# Fitting a nanobody to an acidic phage protein

How do you grip a surface crowded with carboxylates? Aspartate and glutamate are comfortable in water, and a binder that covers them must replace the hydrogen bonds they lose while also fitting the nonpolar patches between them. That is the problem posed by our target, a bacteriophage protein from Burkholderiaceae.

Here is the target: MEHGQVGHDDPSKDRRDEIQQQLATYGYRMEYDAGAIPGEGHCLVSLDTGEAVDDVPEPIATLAEEWSQLTDDLENP

And here is our starting nanobody: QLQLQESGPGLVKPSETLSLTCTVSGGSISFRRYYWGWIRQPPGKGLEWIGHIYYSGRIRYNPSLENRVTISVDTSKNQFSLKLSSVTAADTAVYYCARIKVFNRRSIHRGQGTLVTVSS

Here is the predicted structure of the unmutated complex.
């Protein structure tokens, strides 16, 4: 079973990987951007331009939000 | 048009508590897609993150300040606040409240800032 091996001890990491795969089909990726406020680094990036983006249509915006919230939870258990 | 306005005393005595309020207008405080928080700039130095409120009302603080800092929110008044206890001269700074995009942390909307001086 897929869930039993990959990320079975941390379902949030599995879901983040799934989101990254989904975002890639739209031409986007979540990245850590250390140039933000200290301690706060992740941005949604266009694969075409390599630049962080603010406005994207659904379902990209919701996927990026979910990824960010999962990451925040992992960093602040 | 969204606006953030800091308010509170500009002068605080050493060992006392610095207390600031951010009033938000032109939009509602929402934890979807935005964090709401505080940053400061001591004289001659760069910006220093203090902490922010994120989804579900959880709060993250700068570890260097976490023993002395409390951030709270009152959504019915569309306000959030900062309390920093046991202040010293090192806490003198311009304090800004801010709204930050969850998935683009470089996208920050901040207030004009308010100078707080810690002095006898």
């Amino acid at each position: 079973m897929e869930h039993g091996q990959v990320g079975h001890d941390d379902p949030s990491k599995d879901r983040r990987d799934e989101i990254q795969q989904q975002l890639a089909t739209y031409g986007y990726r979540m990245e850590y951007d250390a140039g933000a406020i200290p301690g706060e680094g992740h941005c949604l990036v266009s694969l075409d331009t390599g630049e962080a983006v603010d406005d994207v249509p659904e379902p990209i915006a919701t996927l990026a939000e979910e990824w960010s919230q999962l990451t925040d939870d992992l960093e602040n258990p | 048009q969204l606006q953030l306005q800091e308010s509170g005393p500009g002068l605080v005595k050493p060992s006392e508590t610095l207390s600031l309020t951010c009033t938000v207008s032109g939009g509602s405080i929402s934890f979807r897609r935005y964090y709401w928080g505080w940053i400061r700039q001591p004289p001659g130095k760069g910006l220093e993150w203090i902490g922010h409120i994120y989804y579900s009302g959880r709060i993250r603080y700068n570890p260097s300040l976490e023993n002395r800092v409390t951030i709270s929110v009152d959504t019915s008044k569309n306000q959030f606040s900062l309390k920093l206890s046991s202040v010293t001269a090192a806490d003198t700074a311009v304090y800004y409240c801010a709204r930050i995009k969850v998935f683009n942390r470089r996208s920050i909307h901040r207030g004009q800032g308010t100078l707080v001086t810690v002095s006898s």

Every structure and every effect of a mutation here is computed rather than measured. Numbering runs sequentially along each chain, without an antibody scheme. Each mutant is made from the running best and compared with it, and only mutants that rank higher are carried forward.

## 1. Phe103 to Lys

We begin in the binder's third loop, CDR3. Phe103 pairs its backbone with target Leu44 and rests against Leu44, Asp54, Ala61 and Ala64. With lysine here, predicted affinity falls sharply. No reliable binding pose emerges, probably because a flexible, charged chain suits this largely nonpolar patch poorly.

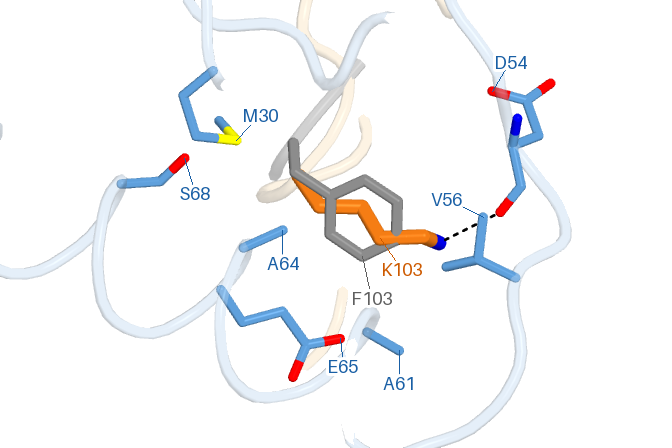
Phe103 to Lys, with the old side chain gray, the new one orange, and target residues including Asp54, Ala61 and Ala64 blue. Throughout, dashed lines are the polar contacts of just the one model drawn; some don't hold up in repeat predictions, and the text doesn't count them.

## 2. Tyr35 to Arg and Arg58 to Asp

Tyr35, in CDR1, hydrogen-bonds to target Asp72, while Arg58, in CDR2, forms a salt bridge with target Asp73. The double mutant ranks lower, and its placement is uncertain. Repulsion between the new aspartate and Asp73 is plausible, but we cannot separate the mutations.

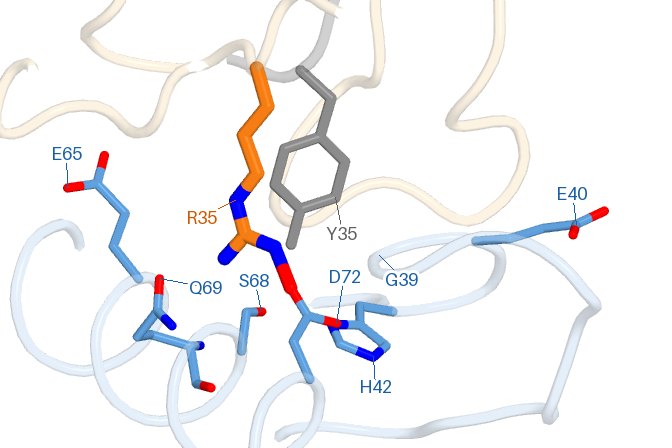
Tyr35 to Arg, with target Glu40, His42, Ser68 and Asp72.

## 3. Tyr35 to Pro

Now Tyr35 alone changes, giving up the ring that lies against target Asp72. Proline is predicted to impair binding severely. We have no dependable pose, but proline lacks an amide hydrogen and may distort the base of CDR1.

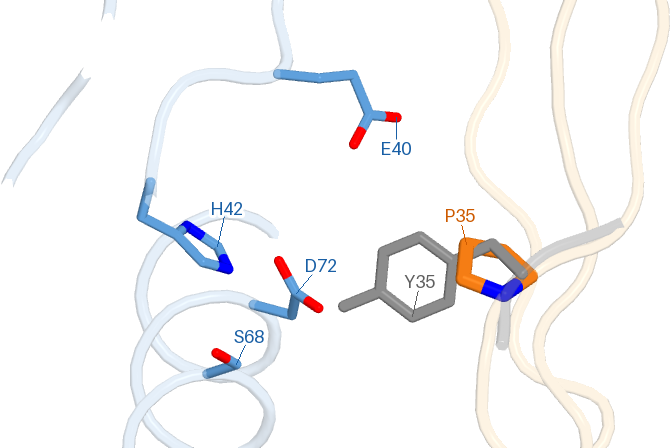
Tyr35 to Pro, overlaid on the earlier pose beside target His42, Ser68 and Asp72.

## 4. Val102 to Pro

Val102, in CDR3, only grazes target His42, Glu65 and Ser68. Proline here is expected to hurt. The complex is poorly defined, so we can only suspect that it restricts a backbone shape the loop needs.

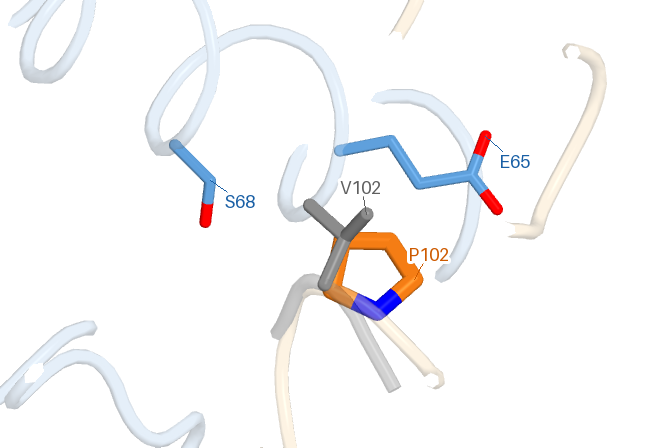
Val102 to Pro, near target Glu65 and Ser68.

## 5. Asn104 to Pro

Further along that loop, Asn104 hydrogen-bonds to target Asp54. This mutant ranks far lower, with no convincing pose. Proline removes the side-chain amide and may also disturb the neighbouring backbone pairing with target Leu44.

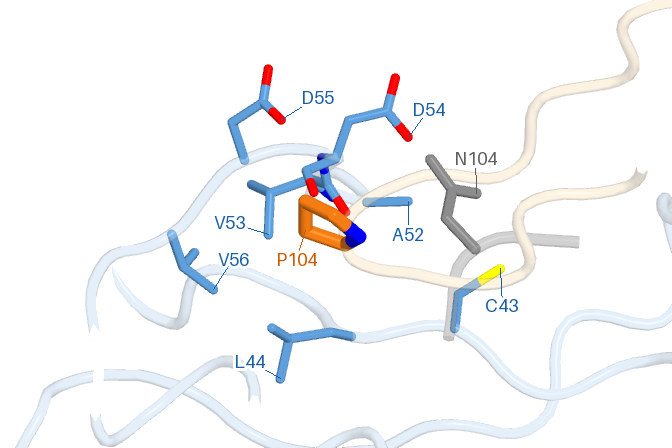
Asn104 to Pro, superimposed on the earlier pose with target Cys43, Leu44 and Asp54.

## 6. Val102 to Tyr

Return to Val102, with its light contacts to target His42, Glu65 and Ser68, and make it aromatic. The mutation is predicted to destabilize the complex, leaving the geometry unresolved. Taken with the proline result, this suggests a position suited to a compact side chain on an ordinary backbone.

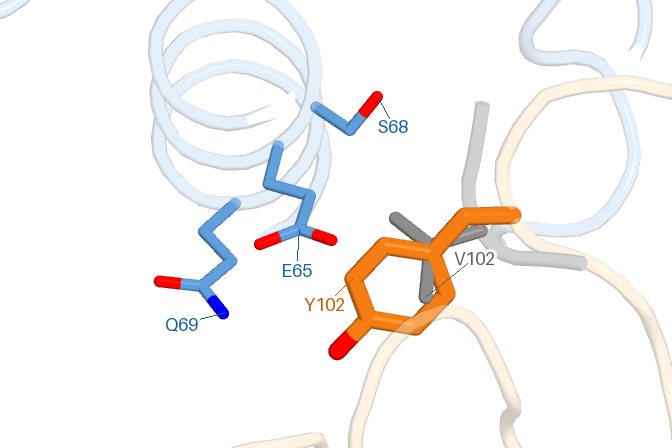
Val102 to Tyr, beside target Glu65, Ser68 and Gln69.

## 7. Phe103 to Tyr

Here we add a hydroxyl to the ring lying among target Leu44, Asp54, Ala61 and Ala64. Predicted affinity rises, and this becomes the running best. Tyr103 keeps the backbone pairing, touches target Val56 and hydrogen-bonds to the backbone of Asp54. It seems to add a polar anchor while preserving the aromatic fit.

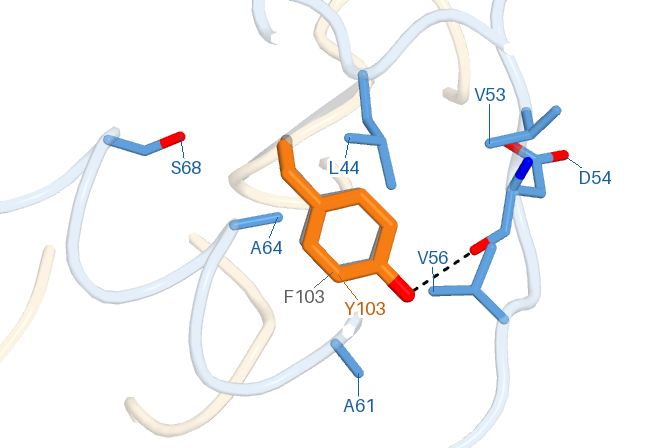
Phe103 to Tyr, among target Leu44, Asp54, Val56 and Ala64.

## 8. Tyr35 to Asp and Arg58 to Thr

Tyr35 still meets target Asp72, and Arg58 reaches target Asp73 and the backbone of Asn76. Replacing both leaves predicted affinity about level. Asp35 sits near the like charge of Asp72, and Thr58 makes no lasting contact. However, binder Arg60 shifts from Asp72 to the former partners of Arg58, which may compensate.

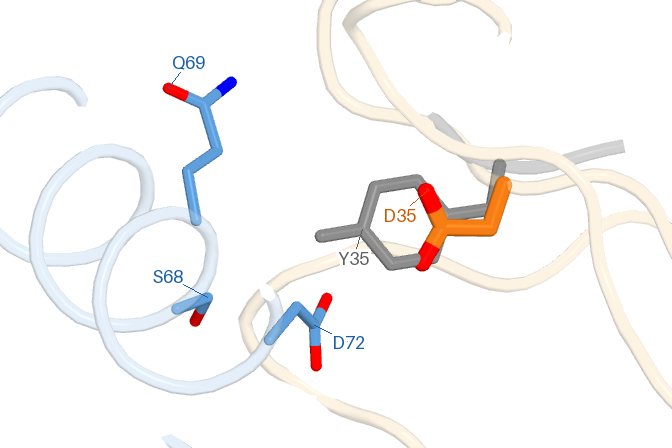
Tyr35 to Asp, near target Ser68, Gln69 and Asp72.

## 9. Phe31 to Glu

Phe31, in CDR1, has no persistent contact with the target. Glutamate ranks higher, and we carry it forward. It makes no steady contact either, though binder Tyr55 shifts to target Glu65 and binder Tyr54 settles against target Gln69. The effect may be indirect, and the contacts do not clearly explain it.

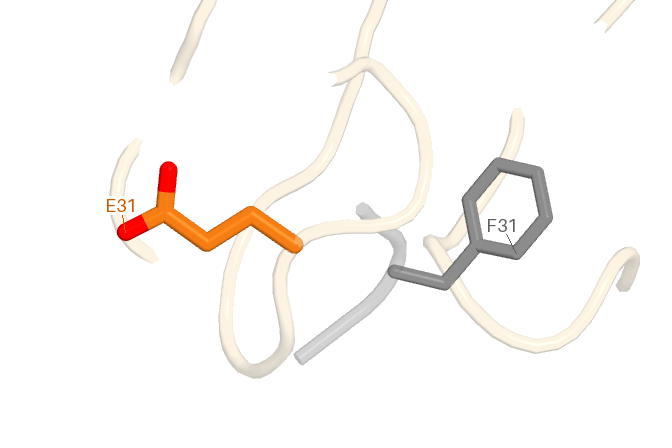
Phe31 to Glu, with the old binder laid onto the new pose and no target residue close enough to draw.

## 10. Tyr54 to Phe and Tyr103 to His

Binder Tyr54 hydrogen-bonds to target Glu65 and Gln69, while Tyr103 covers the patch around target Leu44. Together these mutations are predicted to destabilize the complex greatly, and no trustworthy pose remains. The missing hydroxyl at 54, the smaller and more polar ring at 103, or both could be responsible.

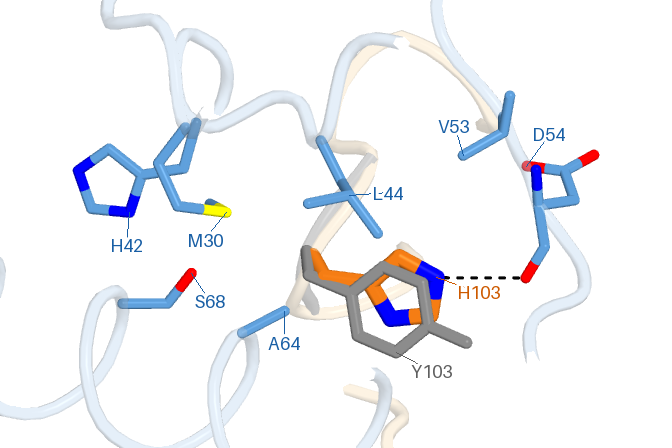
Tyr103 to His, with target Leu44, Val53, Asp54 and Ala64.

## 11. Arg33 to Asn

Arg33, in CDR1, forms salt bridges with target Glu58 and Glu65 and also contacts Ala61 and Thr62. With asparagine, predicted affinity falls. Asn33 manages only a hydrogen bond to Glu65, and is probably too small to span this stretch of the target.

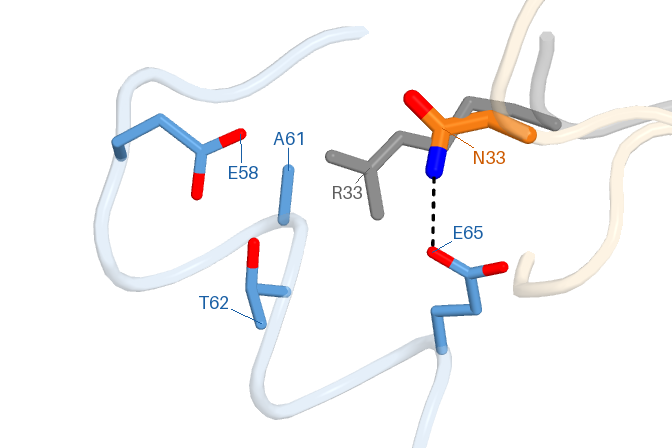
Arg33 to Asn, facing target Glu58, Ala61, Thr62 and Glu65.

## 12. Arg33 to His and Tyr35 to Ile

Again we replace the arginine bridging target Glu58 and Glu65, this time along with Tyr35, which by now has no stable target contact. The mutant ranks far higher and becomes the running best.

His33 hydrogen-bonds to both glutamates and lies against target Ala61 and Glu65. Ile35 has no regular partner, while binder His52 gains a hydrogen bond to target Asp72. Histidine may span the acids with less flexibility than arginine, and isoleucine may support the loops, but the credit belongs to the pair.

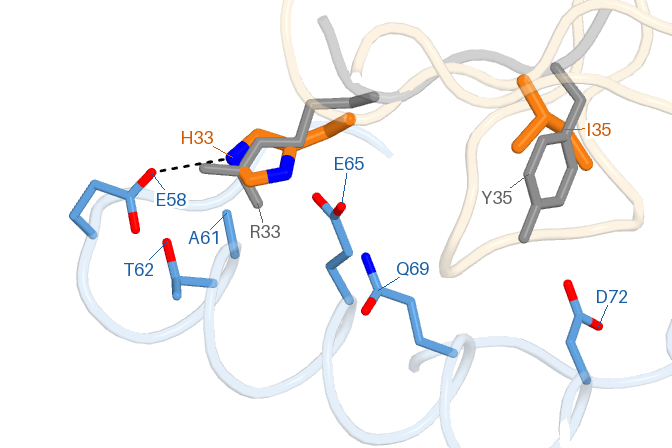
Arg33 to His and Tyr35 to Ile, with target Glu58, Ala61, Glu65 and Asp72.

## 13. Lys101 to Tyr

Lys101, in CDR3, now hydrogen-bonds to the backbone of target Asp54 and pairs with the charge of Asp55. Tyrosine is predicted to impair binding. It still leans on Asp54 but loses those polar interactions, suggesting that bulk cannot substitute for them.

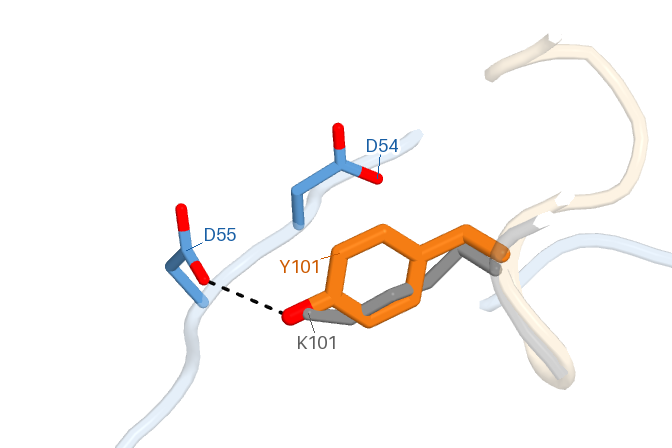
Lys101 to Tyr, beside target Asp54 and Asp55.

## 14. Lys101 to Arg

What about arginine against the same target Asp54 and Asp55? Predicted affinity hardly moves, so lysine stays. Arginine reproduces its contacts, consistent with a site that accepts either long, positive side chain.

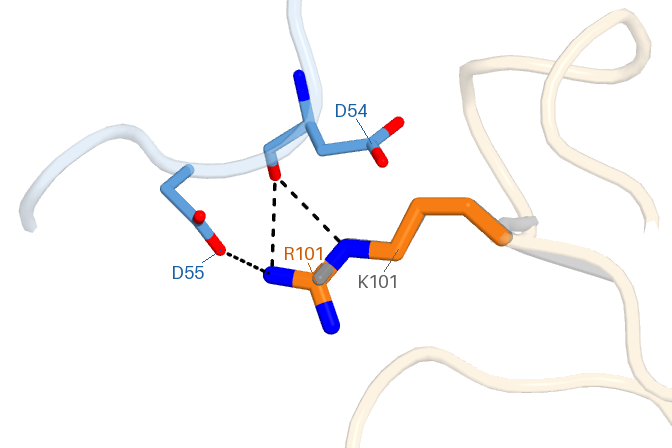
Lys101 to Arg, beside target Asp54 and Asp55.

## 15. Arg60 to Tyr and Arg105 to His

Arg60 forms a salt bridge with target Asp73. Arg105 forms one with target Asp72, touches Glu40 and pairs backbones with His42. This mutant ranks about the same and is set aside.

Tyr60 hydrogen-bonds to Asp73, while His105 keeps the backbone pairing and nestles against target Ile37, Pro38 and Gly41. New packing and hydrogen bonds may offset the lost salt bridges.

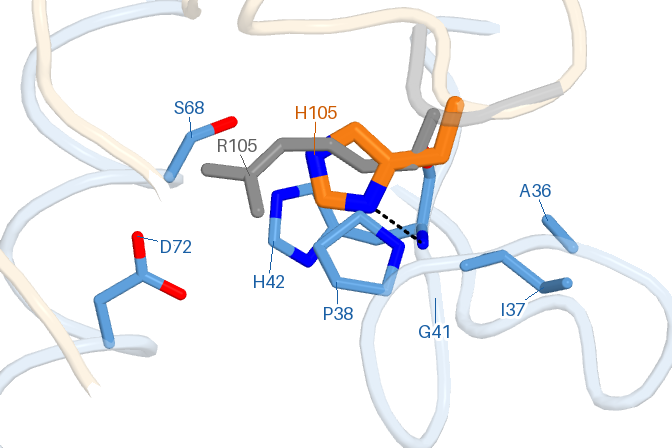
Arg105 to His, among target Ile37, Pro38, Gly41 and His42.

## 16. Arg106 to Lys

Arg106, in CDR3, pairs with target Asp33 and touches Cys43. Lysine is expected neither to help nor to hurt. It retains the salt bridge, so the charge probably matters more than the group carrying it.

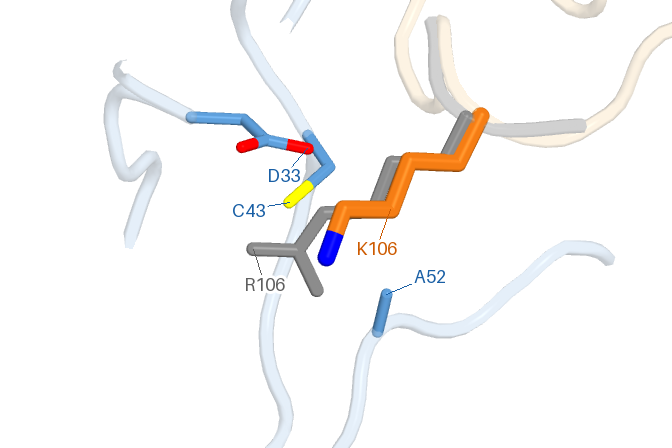
Arg106 to Lys, near target Asp33, Cys43 and Ala52.

## 17. Arg105 to Thr and Ser107 to Arg

Arg105 links target Glu40, His42 and Asp72, and Ser107 hydrogen-bonds to target Asp54. On changing both, predicted affinity falls steeply. Thr105 keeps the backbone pairing but loses Asp72, while Arg107 gains a salt bridge to Asp54. Lost reach at 105 or crowding at 107 could outweigh that gain, and we cannot tell which.

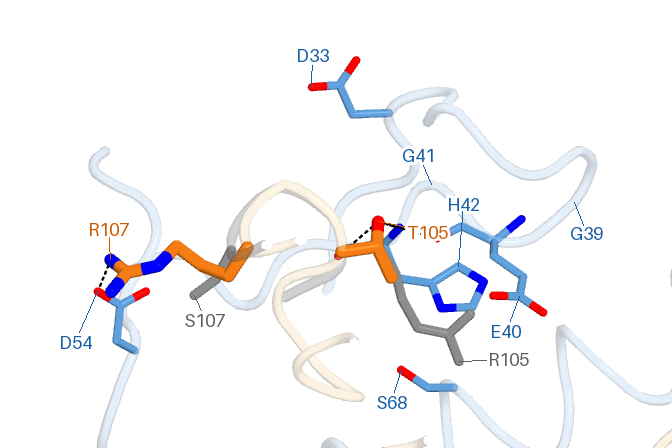
Arg105 to Thr and Ser107 to Arg, with target Glu40, His42 and Asp54.

## 18. Tyr103 to Phe

Now we remove the hydroxyl from Tyr103, which hydrogen-bonds to the backbone of target Asp54. The ranking is essentially unchanged, and tyrosine stays. That bond disappears, as does the bridge from Lys101 to target Asp55, but the ring keeps its packing and adds target Glu65. The hydroxyl's earlier advantage apparently depends on the surrounding sequence.

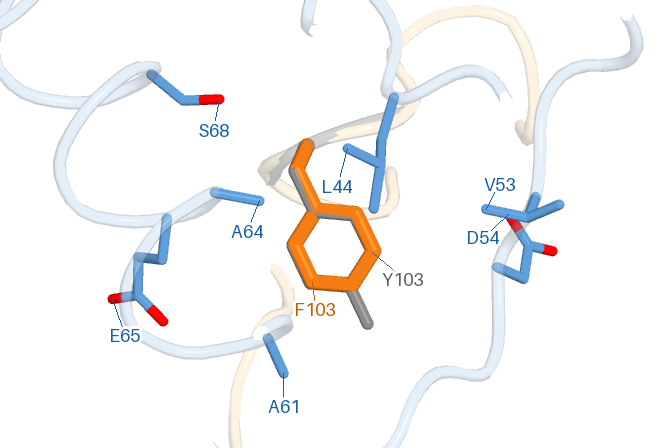
Tyr103 to Phe, among target Leu44, Asp54, Ala64 and Glu65.

## 19. Tyr54 to His

Binder Tyr54 now rests on target Gln69 and hydrogen-bonds to Asp72. Histidine is expected to hurt. It bonds to target Glu65 instead, and binder His52 also loses Asp72. Tyrosine's longer reach probably helps hold this network together.

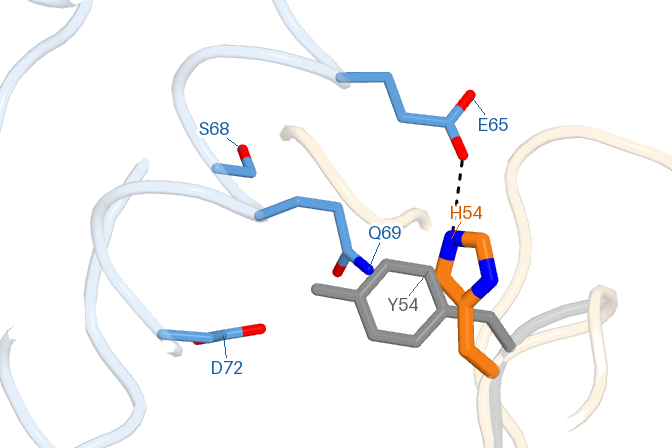
Tyr54 to His, facing target Glu65, Gln69 and Asp72.

## What this target wants

The overall best is mutant 12, which ranks far higher than the start. It carries Phe31 to Glu, Arg33 to His, Tyr35 to Ile and Phe103 to Tyr.

Here is its sequence: QLQLQESGPGLVKPSETLSLTCTVSGGSISERHYIWGWIRQPPGKGLEWIGHIYYSGRIRYNPSLENRVTISVDTSKNQFSLKLSSVTAADTAVYYCARIKVYNRRSIHRGQGTLVTVSS

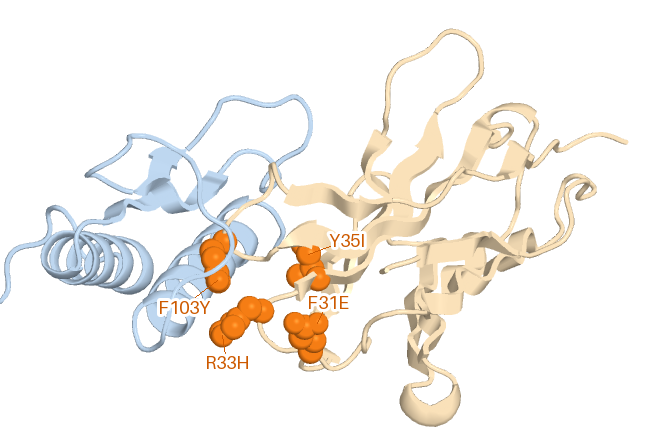
The final complex, with the target pale blue, the binder pale orange and side chains that differ from the start as orange spheres.

The predictions favor a CDR3 that pairs its backbone with target His42 and Leu44 and sets tyrosine or phenylalanine at 103 against the nonpolar patch. Around that anchor, they favor compact valine at 102, and lysine or arginine at 101 and 106, facing target Asp55 and Asp33. Asn104 and Ser107 supply small polar partners for target Asp54, and Arg105 reaches target Asp72.

Along the target helix, they favor the binder's His33 together with Ile35, plus Tyr54 reaching target Asp72. Glu31 is preferred for reasons that remain unclear. The arginines at 58 and 60 each appear replaceable, at least in the pairs tried.

The predictions argue against proline at 35, 102 or 104, tyrosine at 101 or 102, lysine at 103, asparagine at 33 and histidine at 54. They also disfavor Arg35 with Asp58, Phe54 with His103, and Thr105 with Arg107. Even on this acidic surface, positive charge is expected to help only where the side chain's shape and reach fit.